The binder covers a patch of strands rich in aromatic side chains, bordered by a loop and a helix, on the asymmetrical bis(5'-nucleosyl)-tetraphosphatase of the Parcubacteria group.

The target sequence is: MSKEISAGIIIYRKTREGLKFLLLYHGGGYWNFPKGKIEAEEKSFQTAIREIREETGLGRNDLKFGSYFRTSEKFTFWRKKEKVFKIVIFYLAEALRPQIKISPEHDGYAWFSYKEAMKILSKYKDSQKVLIQAHNFLQGRKSASNIYKDNKPTANIGIK

The starting design, an 82-residue minibinder, is: MSKEEKKREKKARKILKKRLKKAGFTDKDIKELFSKYPTVADLLDSVGIRIKTKDPQFLKLISALPSPIISHIKKLLKKILK

Predicted complex (target, then binder):
Amino acid sequence: MSKEISAGIIIYRKTREGLKFLLLYHGGGYWNFPKGKIEAEEKSFQTAIREIREETGLGRNDLKFGSYFRTSEKFTFWRKKEKVFKIVIFYLAEALRPQIKISPEHDGYAWFSYKEAMKILSKYKDSQKVLIQAHNFLQGRKSASNIYKDNKPTANIGIK
Amino acid sequence: MSKEEKKREKKARKILKKRLKKAGFTDKDIKELFSKYPTVADLLDSVGIRIKTKDPQFLKLISALPSPIISHIKKLLKKILK
């Protein structure tokens, strides 16, 4: 069984209508968070920053990281006759501007409320779990009791 | 617009119209939307969706626009009619 590790960022904006989350459209009705494979010698945060810039045009200075948030989705799938164990590590950041320039690998993007994003992701339970954790974190809920056994200590004063 | 682009736009409009009527839009509503937005891509852009228009994924998206996107189009129509 082989192992694949990717990293990405759940990107949100604060708007007059509430929190909006960025989803990228990848053909066949597939919407997902921006992410990509970790390259040799990269740490997961370096990968996340690089992949967001490549996929969305948002650079490090366009992103605001508040309290520490890190979670993952884990699943298995078959590639040919080999079982693959996949891990996707997600960080959480506020985009300081709404404009996105998608990479050639994607067909589109949009900003969705939490409720809308949950509906869009309804066929992808692991992505929904990650979004739930991000939304609970932004609402200021304690991670130990409310975030599915992930340990998310905060490095900053305030917890959202 | 090229001959090929006009053909793709005609097809895209037909598919979008079918999807919007399924969601309860009237022929009058759809006429109002297209009086303001000359292409399907322009309409989607106005509600925050950036989509490449040259491949079959565009038509697949239009045929199955998720309900959150339909809600944005309804909100846009209200602004147009005001």

All structures and effects on binding described here come from computation, not from experiment. A binder loop lies along the target strand carrying Asp107 to Tyr109, while the binder's fourth helix faces target Tyr25 and its fifth meets target Phe112, Glu116 and Ile120. Each candidate is made from, and compared with, the best design so far, called the template.

The first candidate carries Pro66Arg, replacing a binder loop proline that rests against target Ile120. Assessed against the template, its binding is predicted to be worse. The variant cannot be placed on the target with confidence, so its contacts are unknown. A long, charged side chain probably suits this nonpolar spot less well than the compact proline.

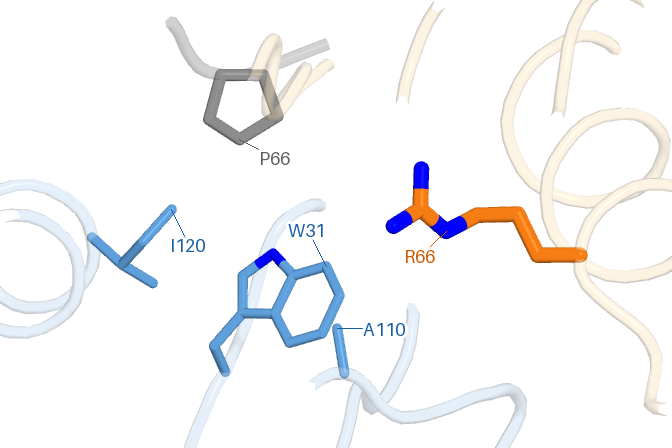
Pro66Arg laid onto the template's pose, with the old side chain in gray, the new one in orange and target Trp31, Ala110 and Ile120 in blue. Here and below, any dashes link polar atoms that lie close in one sampled model; only those that persist from model to model count as bonds in the text.

Consider Leu61Asn, in the binder's fourth helix, where leucine lies against target Tyr25. The predicted affinity is greatly raised, and this candidate becomes the template. Asn61 only grazes target Tyr25 and Gly28, but the binder shifts. Its Gly48 takes over from Arg50 in a backbone hydrogen bond with target Tyr109, while its Ile49 and Arg50 reach target Trp31 and Ile102, respectively. The gain may owe more to this reseating of the loop than to the asparagine's own contacts.

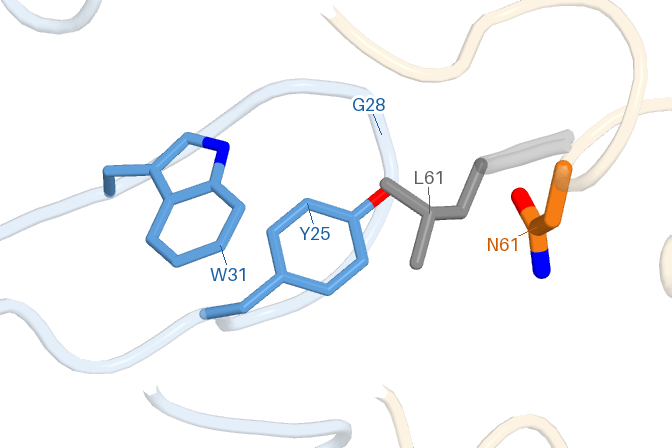
Leu61Asn with target Tyr25, Gly28 and Trp31.

Arg50His alters a binder loop residue that now touches target Ile102 and pairs backbones with target Asp107. The swap is likely detrimental to binding. His50 leans on and hydrogen bonds to target Tyr109, but the binder moves and its Gly48 loses the backbone bond to that tyrosine. The new contacts apparently do not repay the disturbance.

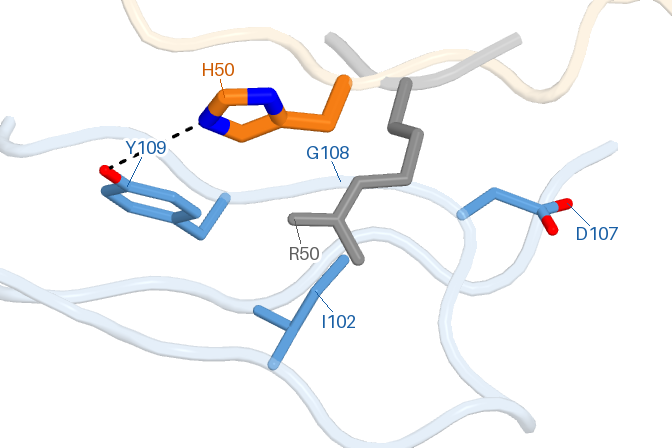
Arg50His with target Ile102, Asp107, Gly108 and Tyr109.

Gly48Phe adds a large ring at the loop position whose backbone bonds to target Tyr109. The binder bearing it is expected to stick less well than the template. Phe48 merely brushes the tyrosine and the hydrogen bond is gone, suggesting that glycine's small size or flexibility permits the close backbone approach in this pose.

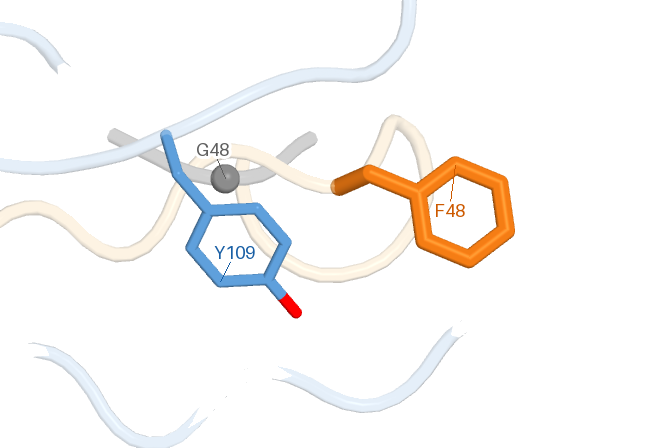
Gly48Phe beside target Tyr109.

Pro66Val changes the binder proline that, in the current template, contacts both Trp31 and Ile120 of the target. In short, much worse binding is likely. No reliable bound arrangement emerges. Since both charged arginine and small, nonpolar valine fare badly here, the proline ring probably matters for its shape or for stiffening the approach to the fifth helix.

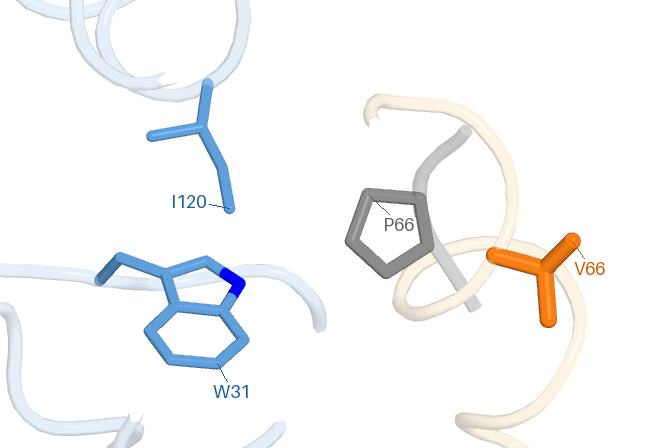
Pro66Val with target Trp31 and Ile120.

Lys52Leu removes a positive charge from the binder loop, at a residue only lightly touching target Pro104 and Asp107. Set against the template, its computed binding is worse. Leu52 finds no lasting contact, the backbone bond from binder Arg50 to target Asp107 is lost, and binder Asp55 comes close to that same aspartate. The lysine may help offset these neighboring negative charges.

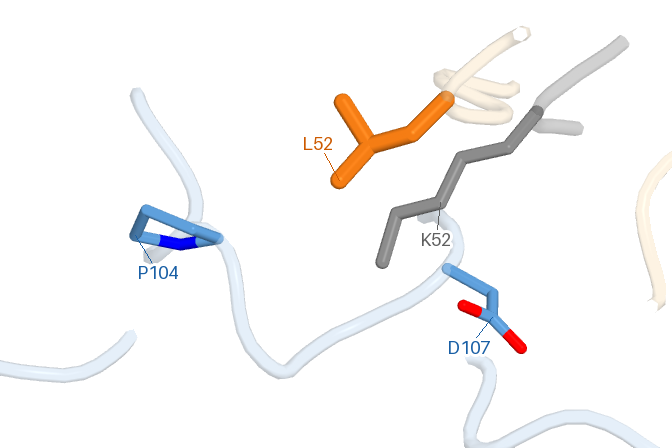
Lys52Leu with target Pro104 and Asp107.

Consider next Ile49Asn + Ile69Leu. Both binder isoleucines contact target Trp31, and Ile69, in the fifth helix, also meets target Phe112. The modelled affinity is sharply lowered, and the binder's placement becomes uncertain. Poorer nonpolar cover of the tryptophan is a plausible cause, but the effects of the two swaps cannot be separated.

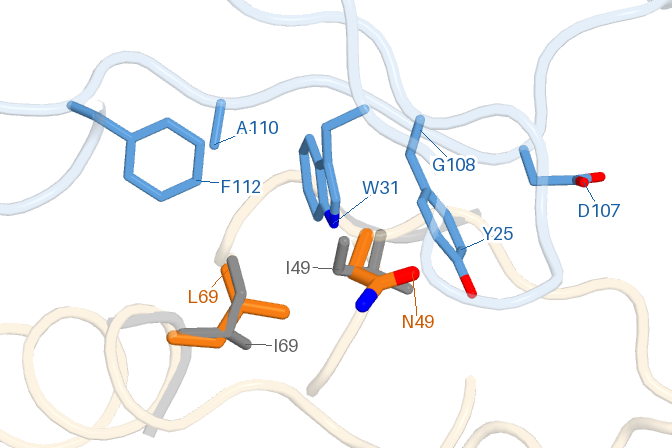
Ile49Asn + Ile69Leu laid onto the template's pose, with target Tyr25, Trp31, Asp107, Gly108, Ala110 and Phe112.

Ile49Phe enlarges the binder loop residue that sits on target Trp31. It is likely to be very detrimental to binding. The ring reaches target Tyr25 as well as Trp31, but the binder shifts, and its Gly48 and Arg50 lose their backbone bonds to the target strand. Although binder Lys52 gains hydrogen bonds, the extra bulk seems to push the loop into a less favorable alignment.

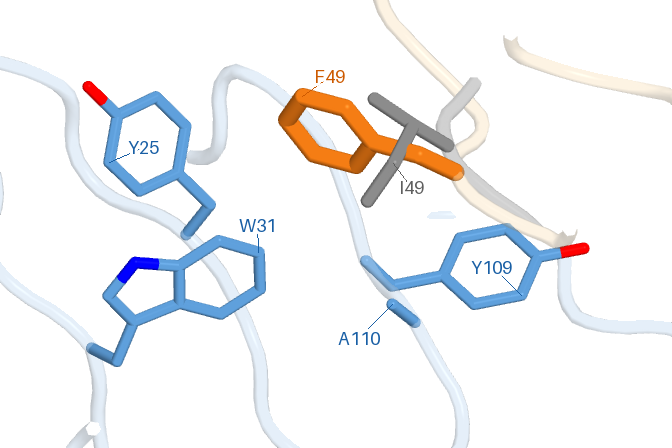
Ile49Phe, with the template laid onto the new pose, among target Tyr25, Trp31, Tyr109 and Ala110.

Pro68Glu + Lys75Arg changes the binder's fifth helix. Pro68 nestles among target Phe112, Glu116, Lys119 and Ile120, while Lys75 forms a salt bridge with target Glu17 near target Lys20. This binder is predicted to hold the target far less well than the template. Glu68 retains only the Phe112 and Glu116 contacts, and Arg75 lacks the salt bridge while remaining near Lys20. Lost packing, an acid beside an acid and the missing ion pair could each contribute.

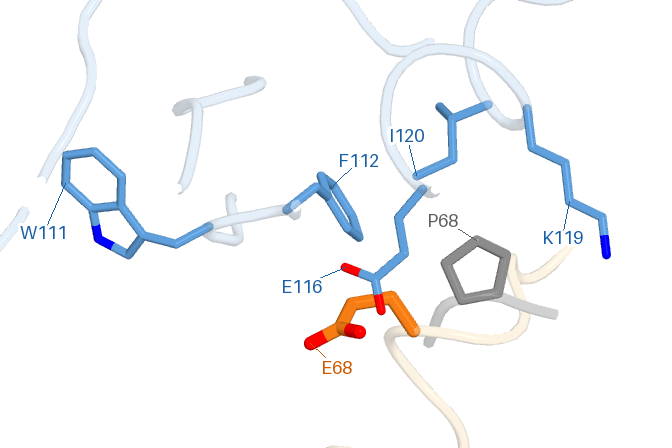
Pro68Glu with target Trp111, Phe112, Glu116, Lys119 and Ile120.

His72Arg lies in the same binder helix, where histidine touches target Phe112 and hydrogen bonds to target Glu116. Put briefly, much better binding is likely, and the swap enters the template. Arg72 forms a salt bridge with Glu116 and a hydrogen bond to the backbone of target Trp111, which together appear to outweigh its nearness to the positive target Lys20. The binder also resettles, with its Arg50 replacing Gly48 as the backbone partner of target Tyr109 and its Ile49 reaching target Ala110.

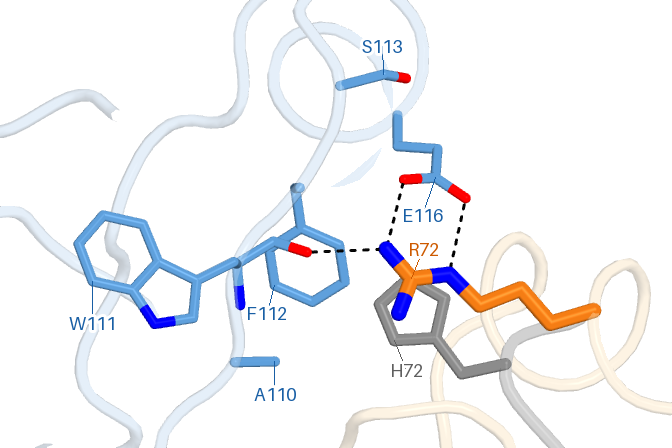
His72Arg with target Ala110, Trp111, Phe112, Ser113 and Glu116.

In Asp29Glu + Ile51Leu, the aspartate belongs to the binder's second helix and has no persistent target contact, while the loop isoleucine rests on target Tyr25. Compared with the template, binding is computed to be better, and both swaps are carried forward. Glu29 still makes no stable contact and Leu51 still meets the tyrosine. The contacts do not explain the gain, and neither swap can be credited alone.

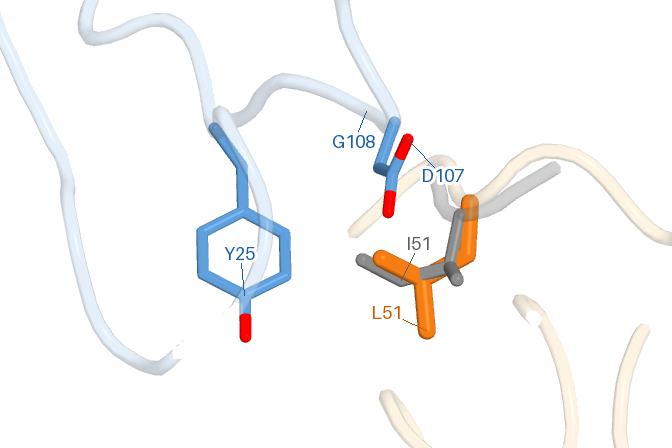
Ile51Leu with target Tyr25, Asp107 and Gly108.

Take Arg72Tyr, which replaces the binder arginine linked to target Glu116 and the Trp111 backbone. The predicted affinity falls far below the template's. Tyr72 keeps the backbone hydrogen bond and touches target Ala110, but the salt bridge disappears and binder Arg50 slides from target Tyr109 to Asp107. The ion pair probably helps fix the binder's position in a way a neutral ring cannot.

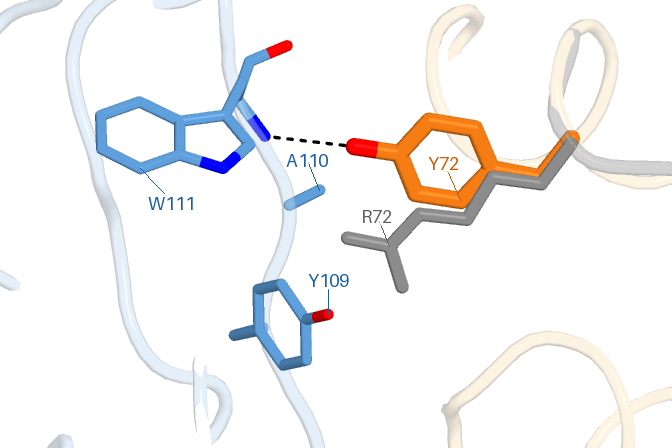
Arg72Tyr, with the template laid onto the new pose, near target Tyr109, Ala110 and Trp111.

Asn61Met + Arg72Lys changes that arginine along with binder Asn61, which by now contacts and hydrogen bonds to target Tyr25 and Asp107. The pair is likely highly detrimental to binding. Met61 lies against target Tyr25 and Trp31 without those bonds, and Lys72 keeps the Glu116 salt bridge but not the bond to Trp111. Binder Ile49 also loses its packing. The missing hydrogen bonds may be responsible, though each swap's share is unknown.

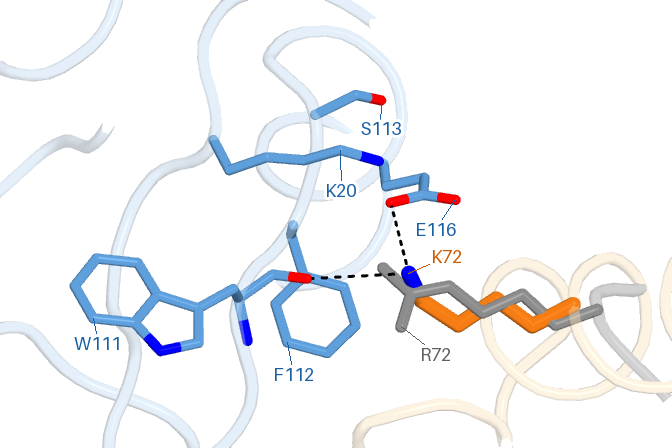
Arg72Lys with target Lys20, Trp111, Phe112, Ser113 and Glu116.

Gln57Asn shortens a side chain in the binder's fourth helix that just skims target Asp107. The resulting binder is expected to stick about as well as the template, which is retained. Asn57 makes the same marginal contact, so the length of this peripheral amide seems to matter little.

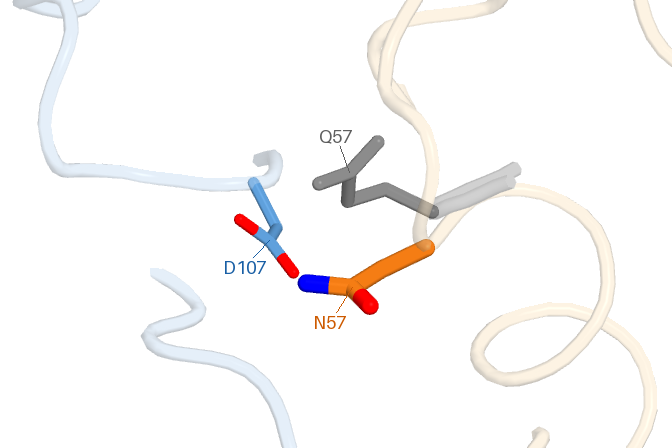
Gln57Asn beside target Asp107.

Ile49Val trims the binder loop residue lying against target Trp31 and Ala110. In brief, binding is likely about unchanged, and the template stays. Val49 has only glancing contact with target Tyr109 and Ala110, but binder Ile69 now reaches Trp31, which may compensate.

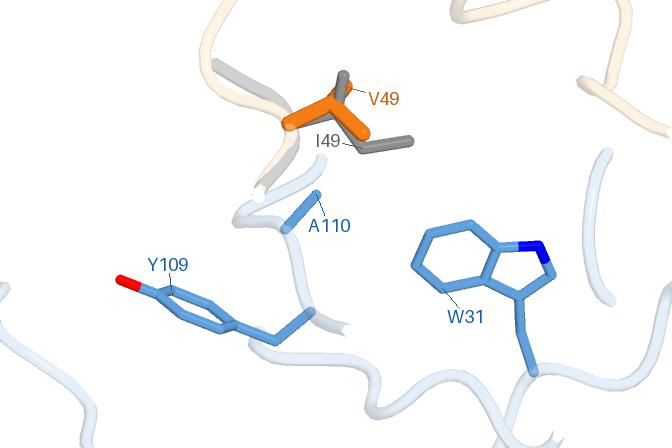
Ile49Val with target Trp31, Tyr109 and Ala110.

The best design overall carries Asp29Glu + Ile51Leu + Leu61Asn + His72Arg. Its interface is modelled with confidence, and it is predicted to bind far better than the starting design.

Its sequence is: MSKEEKKREKKARKILKKRLKKAGFTDKEIKELFSKYPTVADLLDSVGIRLKTKDPQFLKNISALPSPIISRIKKLLKKILK

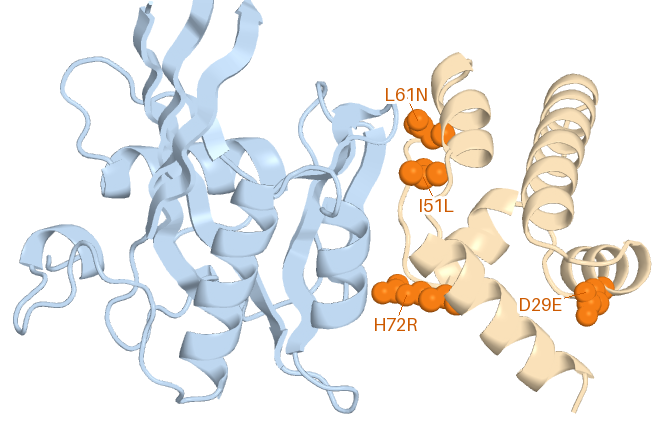
The whole final complex, with the target in pale blue, the binder in pale orange and the side chains that differ from the start as orange spheres.

For this target, the predictions favor a binder loop that pairs with the strand backbone, Arg50 with target Tyr109 and Lys52 with target Asp107, with Lys52 also bonding to the adjoining target loop. Nonpolar packing supports this pairing: isoleucine or valine at binder position 49 near target Ala110, Leu51 on target Tyr25, Pro66 on target Trp31 and Ile120, Pro68 against the target helix, and Ile69 on target Phe112. The largest predicted gains come from polar binder residues: asparagine at 61, which ends up hydrogen bonded to target Tyr25 and Asp107, and arginine at 72, which engages both target Glu116 and the Trp111 backbone.

The predictions disfavor replacing binder Pro66, and likewise phenylalanine at 48 or 49, histidine at 50, leucine at 52 and tyrosine at 72. Asparagine at 49, methionine at 61, glutamate at 68, leucine at 69, lysine at 72 and arginine at 75 also warrant caution, although the evidence against them comes only from paired swaps.